# Nanobody variants against an archaeal SAM-dependent methyltransferase

Target, an archaeal SAM-dependent methyltransferase: MSYPQVPFVPTPLSVVRKMLELAELKPGEVLYDLGCGDGRIIIMAAKEFGARAVGIELRKDLVEQCIKEVKRQGLEDKITVIHGNFFDINVGEADVVTLYLLTSVNEKLKPKLEKELRSGARVVSHDFEVVGWKPLRVESIYDQWRSHKIYLYRVP

Starting nanobody, numbered sequentially: QVQLVESGGGMVQPGGSLRLSCAASGFTFSDYLMHWVRRAPGKGPEWVSTINSYGSSTSYADSVEGRFTISRDNAKNTLYLQMNSLKPEDTALYYCAKADPHGYGGYELYWGQGTQVTVSS

The predicted pose of the binder on its target:
């Protein structure tokens, strides 16, 4: 007896754009994407929103792919890709932090964000809440086969 | 190792109710969003409902909103779908699904075998 094969479902660019719009990301601001994967968020942040962006990714193969794409688009002066564990990297310069992480990871991350981010920084999470934080907005966007939730928070 | 086992399907008259269950094992159930998806005869999969990790936020397809209620019991590793005011167009094989985040590259879906719901007079 076999389970259906699991298709890879790319994160829709419409969801990525909505996250950055809700954060009100401004030209010249700094965005950190924790677990940046193929770099969709950091590339859009730099290319379409005029931001500086830092992507942190643990998987070396994804880091290498991401750096190549950043160079191909001519964005290396705006984007830094760090191979590393985001728990070990200070995020204090960020104006915006983006997350698509399991709930348990968000819970472990919460004290770090509270300690390191300055007042007025925004945190935007896809699908997963930061438990104990009250969102400023919760938005839904239907794309592909389902509804996605986007949670906007601001550091007090 | 991920296992999702749906149950509670059956035959019911239009206007009737059913409650589906999905027993989950092989992963930390409370970390994940869970979904119900259905497949009518000769059709592709249709998303029905989603519930977040804590059960505090839910969403529904337009076709079922107001009639179906998704819920979860994290202590029992079980997902539920209460289906009220059933219509013939709700006839389908119902699956629960788990989405694994894969960074901003996307996510992977794991599905159970499904449980059949048939609504006819």
């Amino acid at each position: 007896m076999s389970y259906p094969q699991v298709p890879f479902v790319p994160t829709p660019l419409s969801v990525v754009r909505k996250m950055l719009e809700l954060a009100e990301l401004k030209p010249g601001e700094v965005l950190y994407d924790l677990g940046c994967g193929d770099g969709r968020i950091i590339i859009m942040a730099a290319k379409e929103f005029g931001a500086r962006a830092v992507g942190i990714e643990l998987r070396k193969d994804l880091v290498e792919q991401c750096i190549k794409e950043v160079k191909r688009q001519g964005l290396e002066d705006k984007i830094t890709v760090i191979h590393g564990n985001f728990f070990d990297i200070n995020v204090g310069e960020a104006d915006v932090v983006t997350l698509y992480l399991l709930t348990s990871v968000n819970e472990k991350l919460k004290p770090k964000l509270e300690k390191e981010l300055r007042s007025g920084a925004r945190v935007v999470s896809h699908d997963f809440e930061v438990v104990g934080w009250k969102p400023l907005r919760v938005e839904s966007i239907y794309d592909q086969w389902r509804s996605h939730k986007i949670y906007l928070y601001r550091v007090p | 190792q991920v296992q999702l086992v749906e149950s509670g399907g059956g035959m019911v008259q239009p206007g009737g109710s059913l409650r589906l269950s999905c027993a989950a094992s092989g992963f930390t159930f409370s970390d994940y969003l869970m979904h119900w998806v259905r497949r009518a005869p000769g059709k592709g999969p249709e998303w029905v409902s989603t519930i977040n990790s804590y059960g505090s936020s839910t969403s529904y397809a337009d076709s079922v909103e107001g009639r179906f209620t998704i819920s979860r019991d994290n202590a029992k590793n079980t997902l539920y779908l209460q289906m009220n005011s059933l219509k013939p167009e709700d006839t389908a094989l119902y699956y629960c699904a788990k989405a694994d985040p894969h960074g901003y590259g996307g996510y992977e879906l794991y599905w159970g075998q499904g449980t059949q719901v048939t609504v006819s007079s």

All structures and binding changes described here are computational predictions, not experimental observations.

## L33I+Y107V

Q: Binder Leu33 in CDR1 rests against target Asp127 and Phe128, while Tyr107 in CDR3 hydrogen-bonds to target Val9 and Arg146. What does L33I+Y107V do?

A: It ranks lower, so the start remains the working design. No reliable pose emerges to show which substitution is responsible.

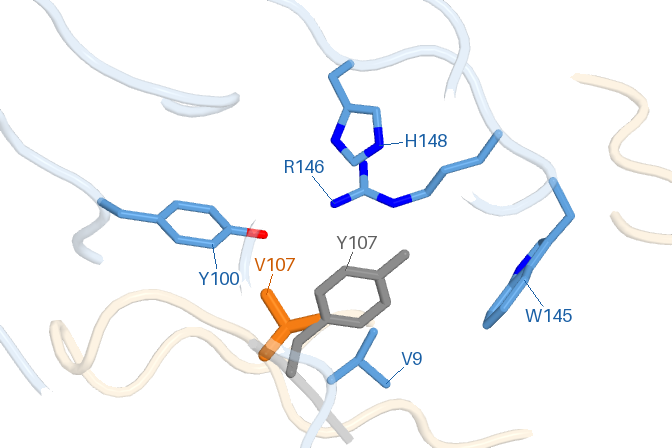
Y107V near target Val9 and Arg146, with the old side chain gray, the new one orange and target residues blue. Throughout, dashed lines are the polar contacts of just the one model drawn; the text follows the consensus of the predictions, so the two can differ.

## N52Y+Y104H

Q: Binder Asn52 in CDR2 hydrogen-bonds to target Glu129, and Tyr104 in CDR3 sits among target Met19, Asp33, Ile41 and Tyr100. How does N52Y+Y104H fare?

A: Computed binding goes up, and both substitutions are kept. Tyr52 lies against target Asp127 and Lys149, while His104 hydrogen-bonds to target Asp33 and, backbone to backbone, Gly35. Broader packing at 52, a polar partner for the aspartate, or both could explain the gain.

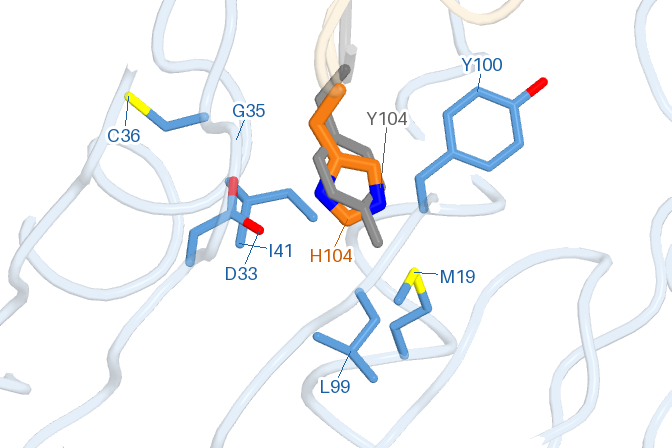
Y104H among target Asp33, Gly35 and Ile41.

## H104S

Q: Binder His104 also touches target Cys36, Ile41, Thr98, Leu99 and Tyr100. What follows from H104S?

A: The variant ranks higher and becomes the working design. Ser104 packs less extensively, but keeps the hydrogen bonds and adds another to target Gly35's backbone. Well-placed polar bonds seem to matter more here than bulk.

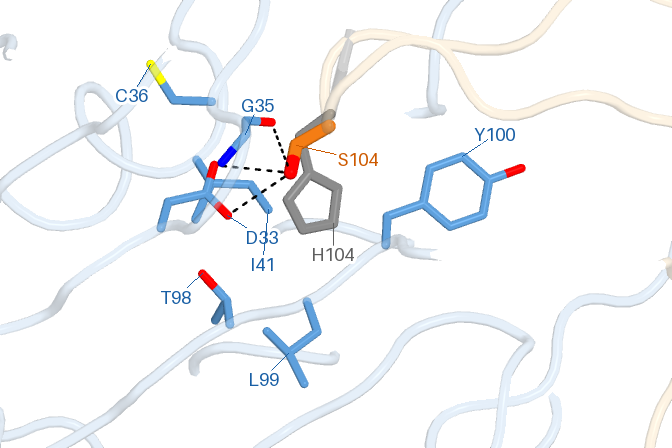
H104S beside target Asp33, Gly35 and Cys36.

## P101N+G106F

Q: In the binder's CDR3, Pro101 nestles against target Tyr100, Leu102 and Phe128, and Gly106's backbone bonds to target Thr11. What about P101N+G106F?

A: The calculation strongly disfavors it and finds no dependable pose. Asparagine may suit the hydrophobic patch poorly, or phenylalanine may crowd the loop.

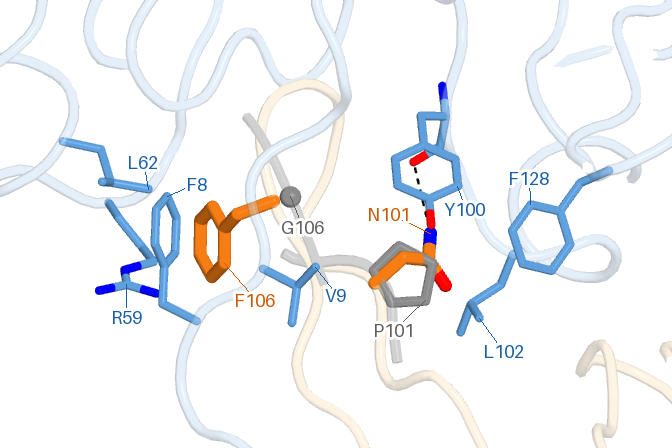
P101N+G106F near target Phe8, Tyr100 and Phe128.

## Y107P

Q: Binder Tyr107 pairs backbones with target Val9, touches Tyr100 and hydrogen-bonds to Trp145 and Arg146. How does Y107P compare?

A: It is predicted to be very harmful. The pose is uncertain, but proline lacks an amide hydrogen and restricts the backbone, which could disrupt the pairing.

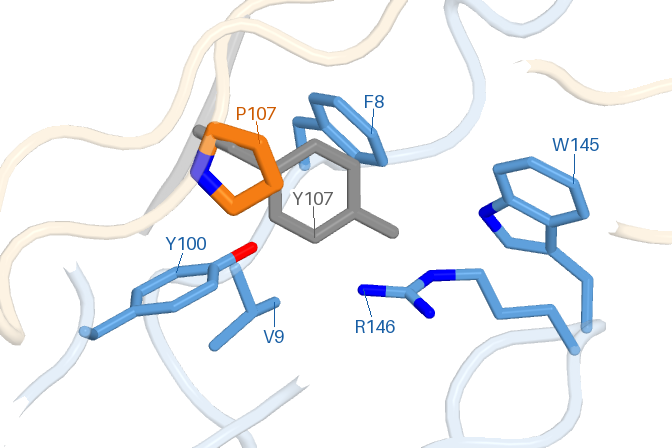
Y107P beside target Val9, Trp145 and Arg146.

## L33K

Q: Binder Leu33 contacts target Asp127 and Phe128. What is the effect of L33K?

A: Computed binding goes down sharply. Lys33 forms a salt bridge with target Asp127, but loses Phe128 and approaches the positive Arg146. Lost packing and repulsion probably outweigh the new ion pair.

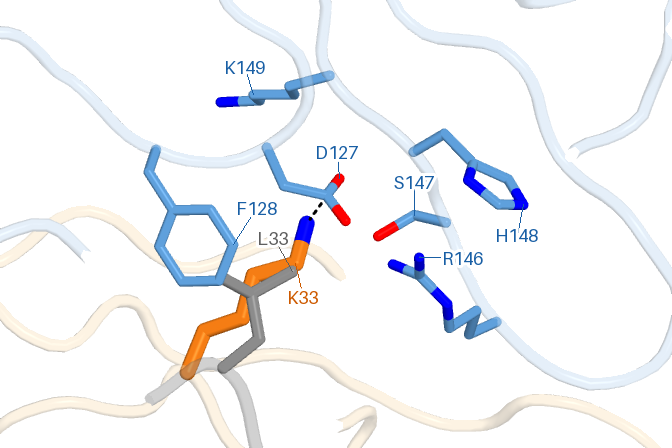
L33K among target Asp127, Phe128 and Arg146.

## Y32S+G105K

Q: Binder Tyr32 in CDR1 leans on target Leu102, and Gly105 in CDR3 pairs backbones with target Thr11. Where does Y32S+G105K rank?

A: It ranks far lower. The nanobody shifts, leaving Ser32 without a stable partner and Lys105 only grazing target Gln73. Losing either the aromatic packing or glycine's backbone geometry could be the cause.

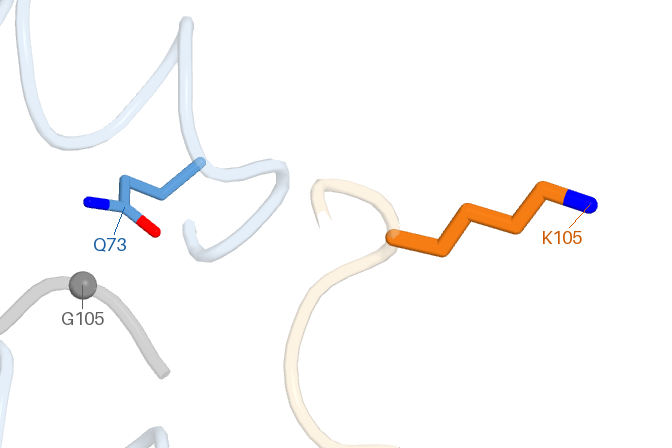
G105K near target Gln73, with the old binder laid onto the new pose.

## Y107T

Q: Binder Tyr107 engages target Val9, Tyr100, Trp145 and Arg146. What happens with Y107T?

A: It is predicted to be neutral, and tyrosine stays. Thr107 preserves the backbone pairing with target Val9 and hydrogen-bonds to target Tyr100, suggesting that the ring is dispensable when such bonds are available.

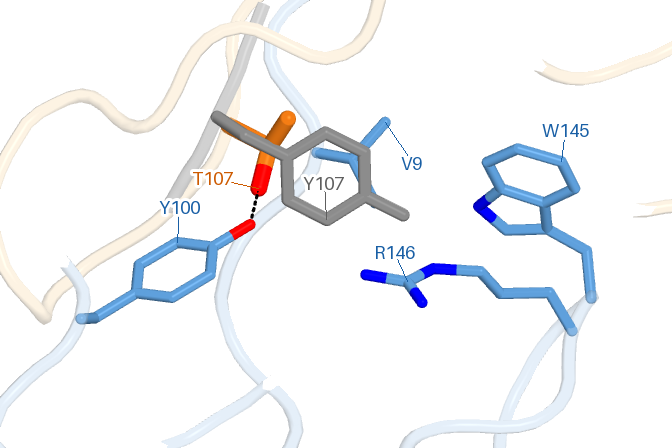
Y107T beside target Val9 and Tyr100.

## L33V+G106D

Q: Binder Leu33 meets target Asp127 and Phe128, while binder Gly106 bonds to target Thr11. What does L33V+G106D do?

A: The pair is predicted to be beneficial and joins the working design. Val33 retains target Phe128, and Asp106 keeps its backbone bond while adding contact with target Phe8 and Pro10. The binder's framework also gains contacts with target Gln144 and Trp145, although Ser104 loses a bond to target Gly35. The added packing may help, but neither substitution can be credited alone.

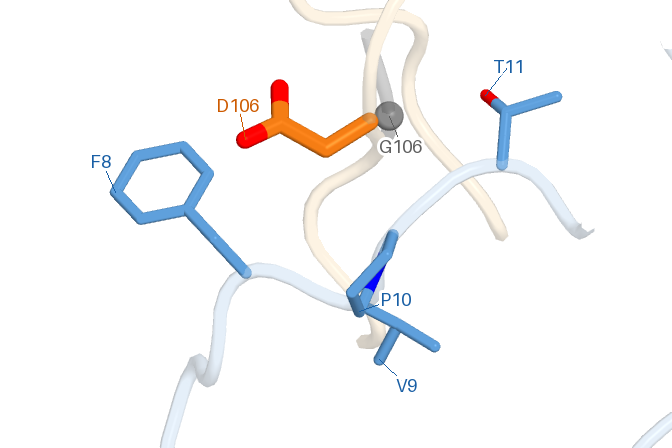
G106D beside target Phe8, Pro10 and Thr11.

## Y52M+Y107V

Q: Binder Tyr52 touches target Asp127 and Lys149 and now hydrogen-bonds to Ser147; binder Tyr107 contacts target Val9, Tyr100, Arg146 and His148. How does Y52M+Y107V fare?

A: It is predicted to be strongly deleterious, with no trustworthy pose. Each substitution removes a ring and a hydroxyl, so either could cost packing and hydrogen bonds.

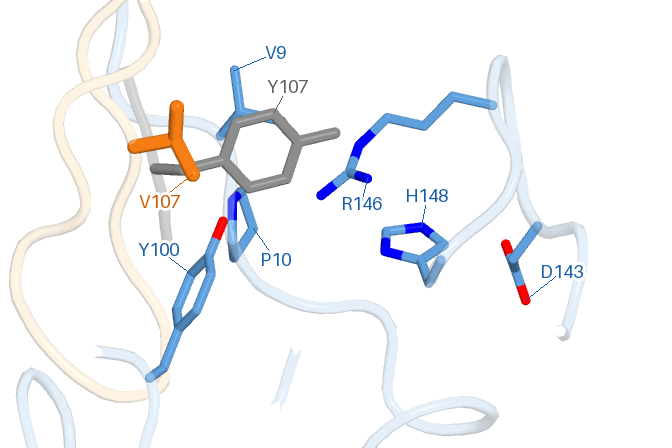
Y107V among target Val9, Tyr100, Arg146 and His148.

## S104G+Y107I

Q: Binder Ser104 hydrogen-bonds to target Thr11, Asp33, Gly35 and Cys36, as binder Tyr107 does to target Val9 and Arg146. What about S104G+Y107I?

A: This variant ranks much lower. Gly104 only brushes its pocket, and Ile107 touches target Val9 and Tyr100 without the backbone pairing. Lost hydrogen bonds at either position plausibly contribute.

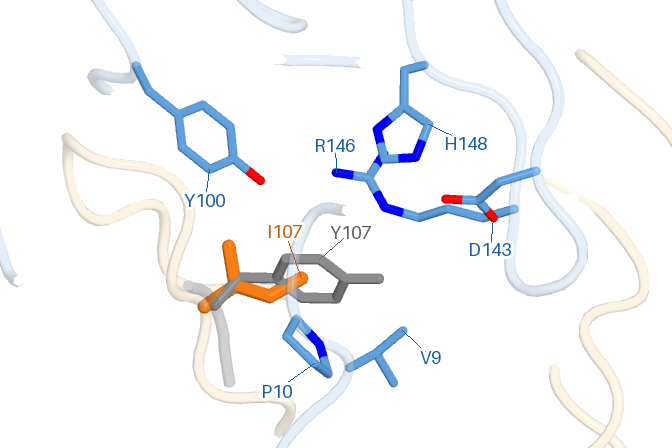
Y107I near target Val9, Tyr100 and Arg146.

## S104M+Y110L

Q: Binder Ser104 occupies the pocket at target Asp33, and Tyr110 in CDR3 covers target Val6. What comes of S104M+Y110L?

A: Computed binding drops steeply, and the pose is unresolved. Methionine cannot reproduce serine's hydroxyl bonding, though the loss of Tyr110 may also matter.

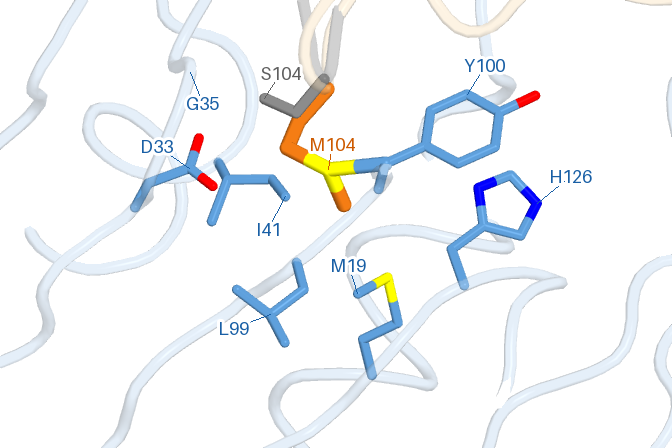
S104M among target Met19, Asp33 and Ile41.

## Y54N+S57W

Q: In the binder's CDR2, Tyr54 rests on target Thr103 and Ser57 hydrogen-bonds to target Lys149. How does Y54N+S57W compare?

A: It is heavily disfavored by the calculation, which cannot place the nanobody reliably. Reduced packing at 54 or a bulky ring replacing a hydroxyl at 57 might be responsible.

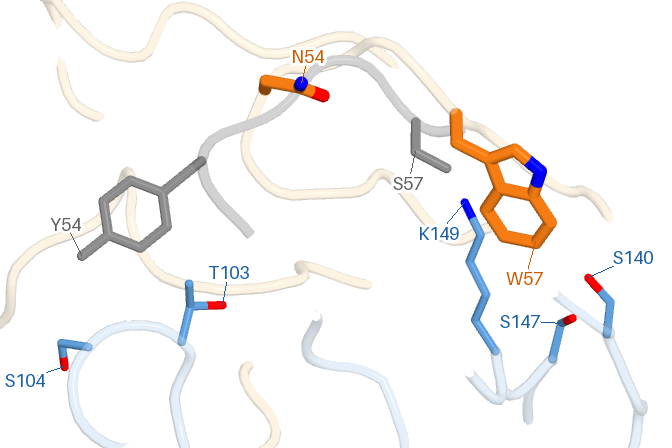
Y54N+S57W near target Thr103 and Lys149.

## Y52I

Q: Binder Tyr52 spans target Asp127, Ser147 and Lys149. What does Y52I do?

A: It is predicted to be very harmful. Ile52 keeps only target Lys149, and binder Ser57 loses its bond to that lysine. Tyrosine's reach and hydroxyl appear to supply what a branched hydrocarbon cannot.

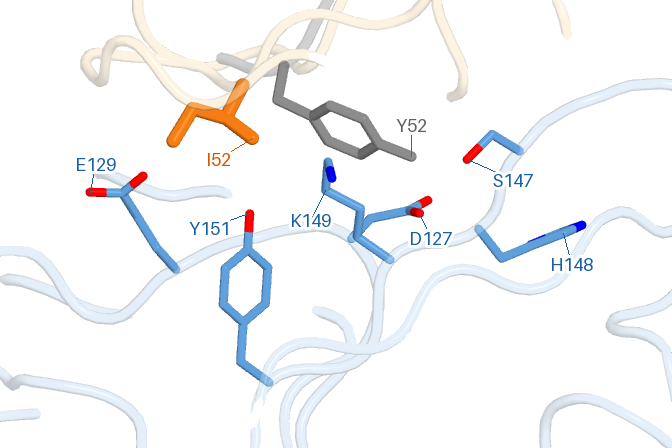
Y52I beside target Asp127, Ser147 and Lys149.

## H102L

Q: Binder His102 in CDR3 lies against target Phe8, Arg59 and Leu62. Where does H102L rank?

A: It ranks far below the working design. Leu102 retains only target Phe8, and elsewhere binder Asp106 comes near the like-charged target Asp38. A flat, polar ring may fit beside the arginine better than leucine does.

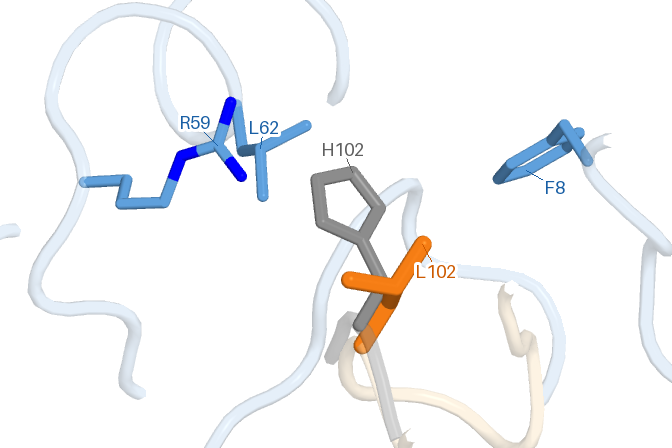
H102L near target Phe8, Arg59 and Leu62.

## L33V+N52Y+Y104S+G106D

The best design overall ranks far higher than the start and has a confidently predicted interface: QVQLVESGGGMVQPGGSLRLSCAASGFTFSDYVMHWVRRAPGKGPEWVSTIYSYGSSTSYADSVEGRFTISRDNAKNTLYLQMNSLKPEDTALYYCAKADPHGSGDYELYWGQGTQVTVSS

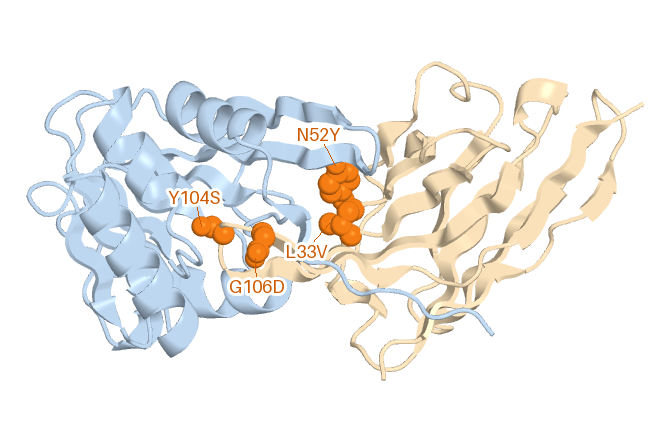
The final complex, with the target pale blue, the binder pale orange and side chains that differ from the start as orange spheres.

## What this target wants from a binder

The predictions favor a CDR3 whose backbone pairs with target Pro7, Val9 and Thr11, with a small polar serine at binder position 104 bonding to target Asp33. Within that loop they prefer histidine to leucine at 102 and accept tyrosine or threonine at 107. Binder Pro101, Gly105 and Asp106 also belong to the favored loop, though their support comes from paired substitutions.

Outside CDR3, the favored design has tyrosine at 52 reaching target Asp127, Ser147 and Lys149, a compact hydrophobic residue at 33 against target Phe128, and framework Trp47 against target Trp145 and its neighbors.

The calculations argue against proline at 107, isoleucine at 52 and lysine at 33, where even a salt bridge seems unable to offset lost packing and a nearby like charge.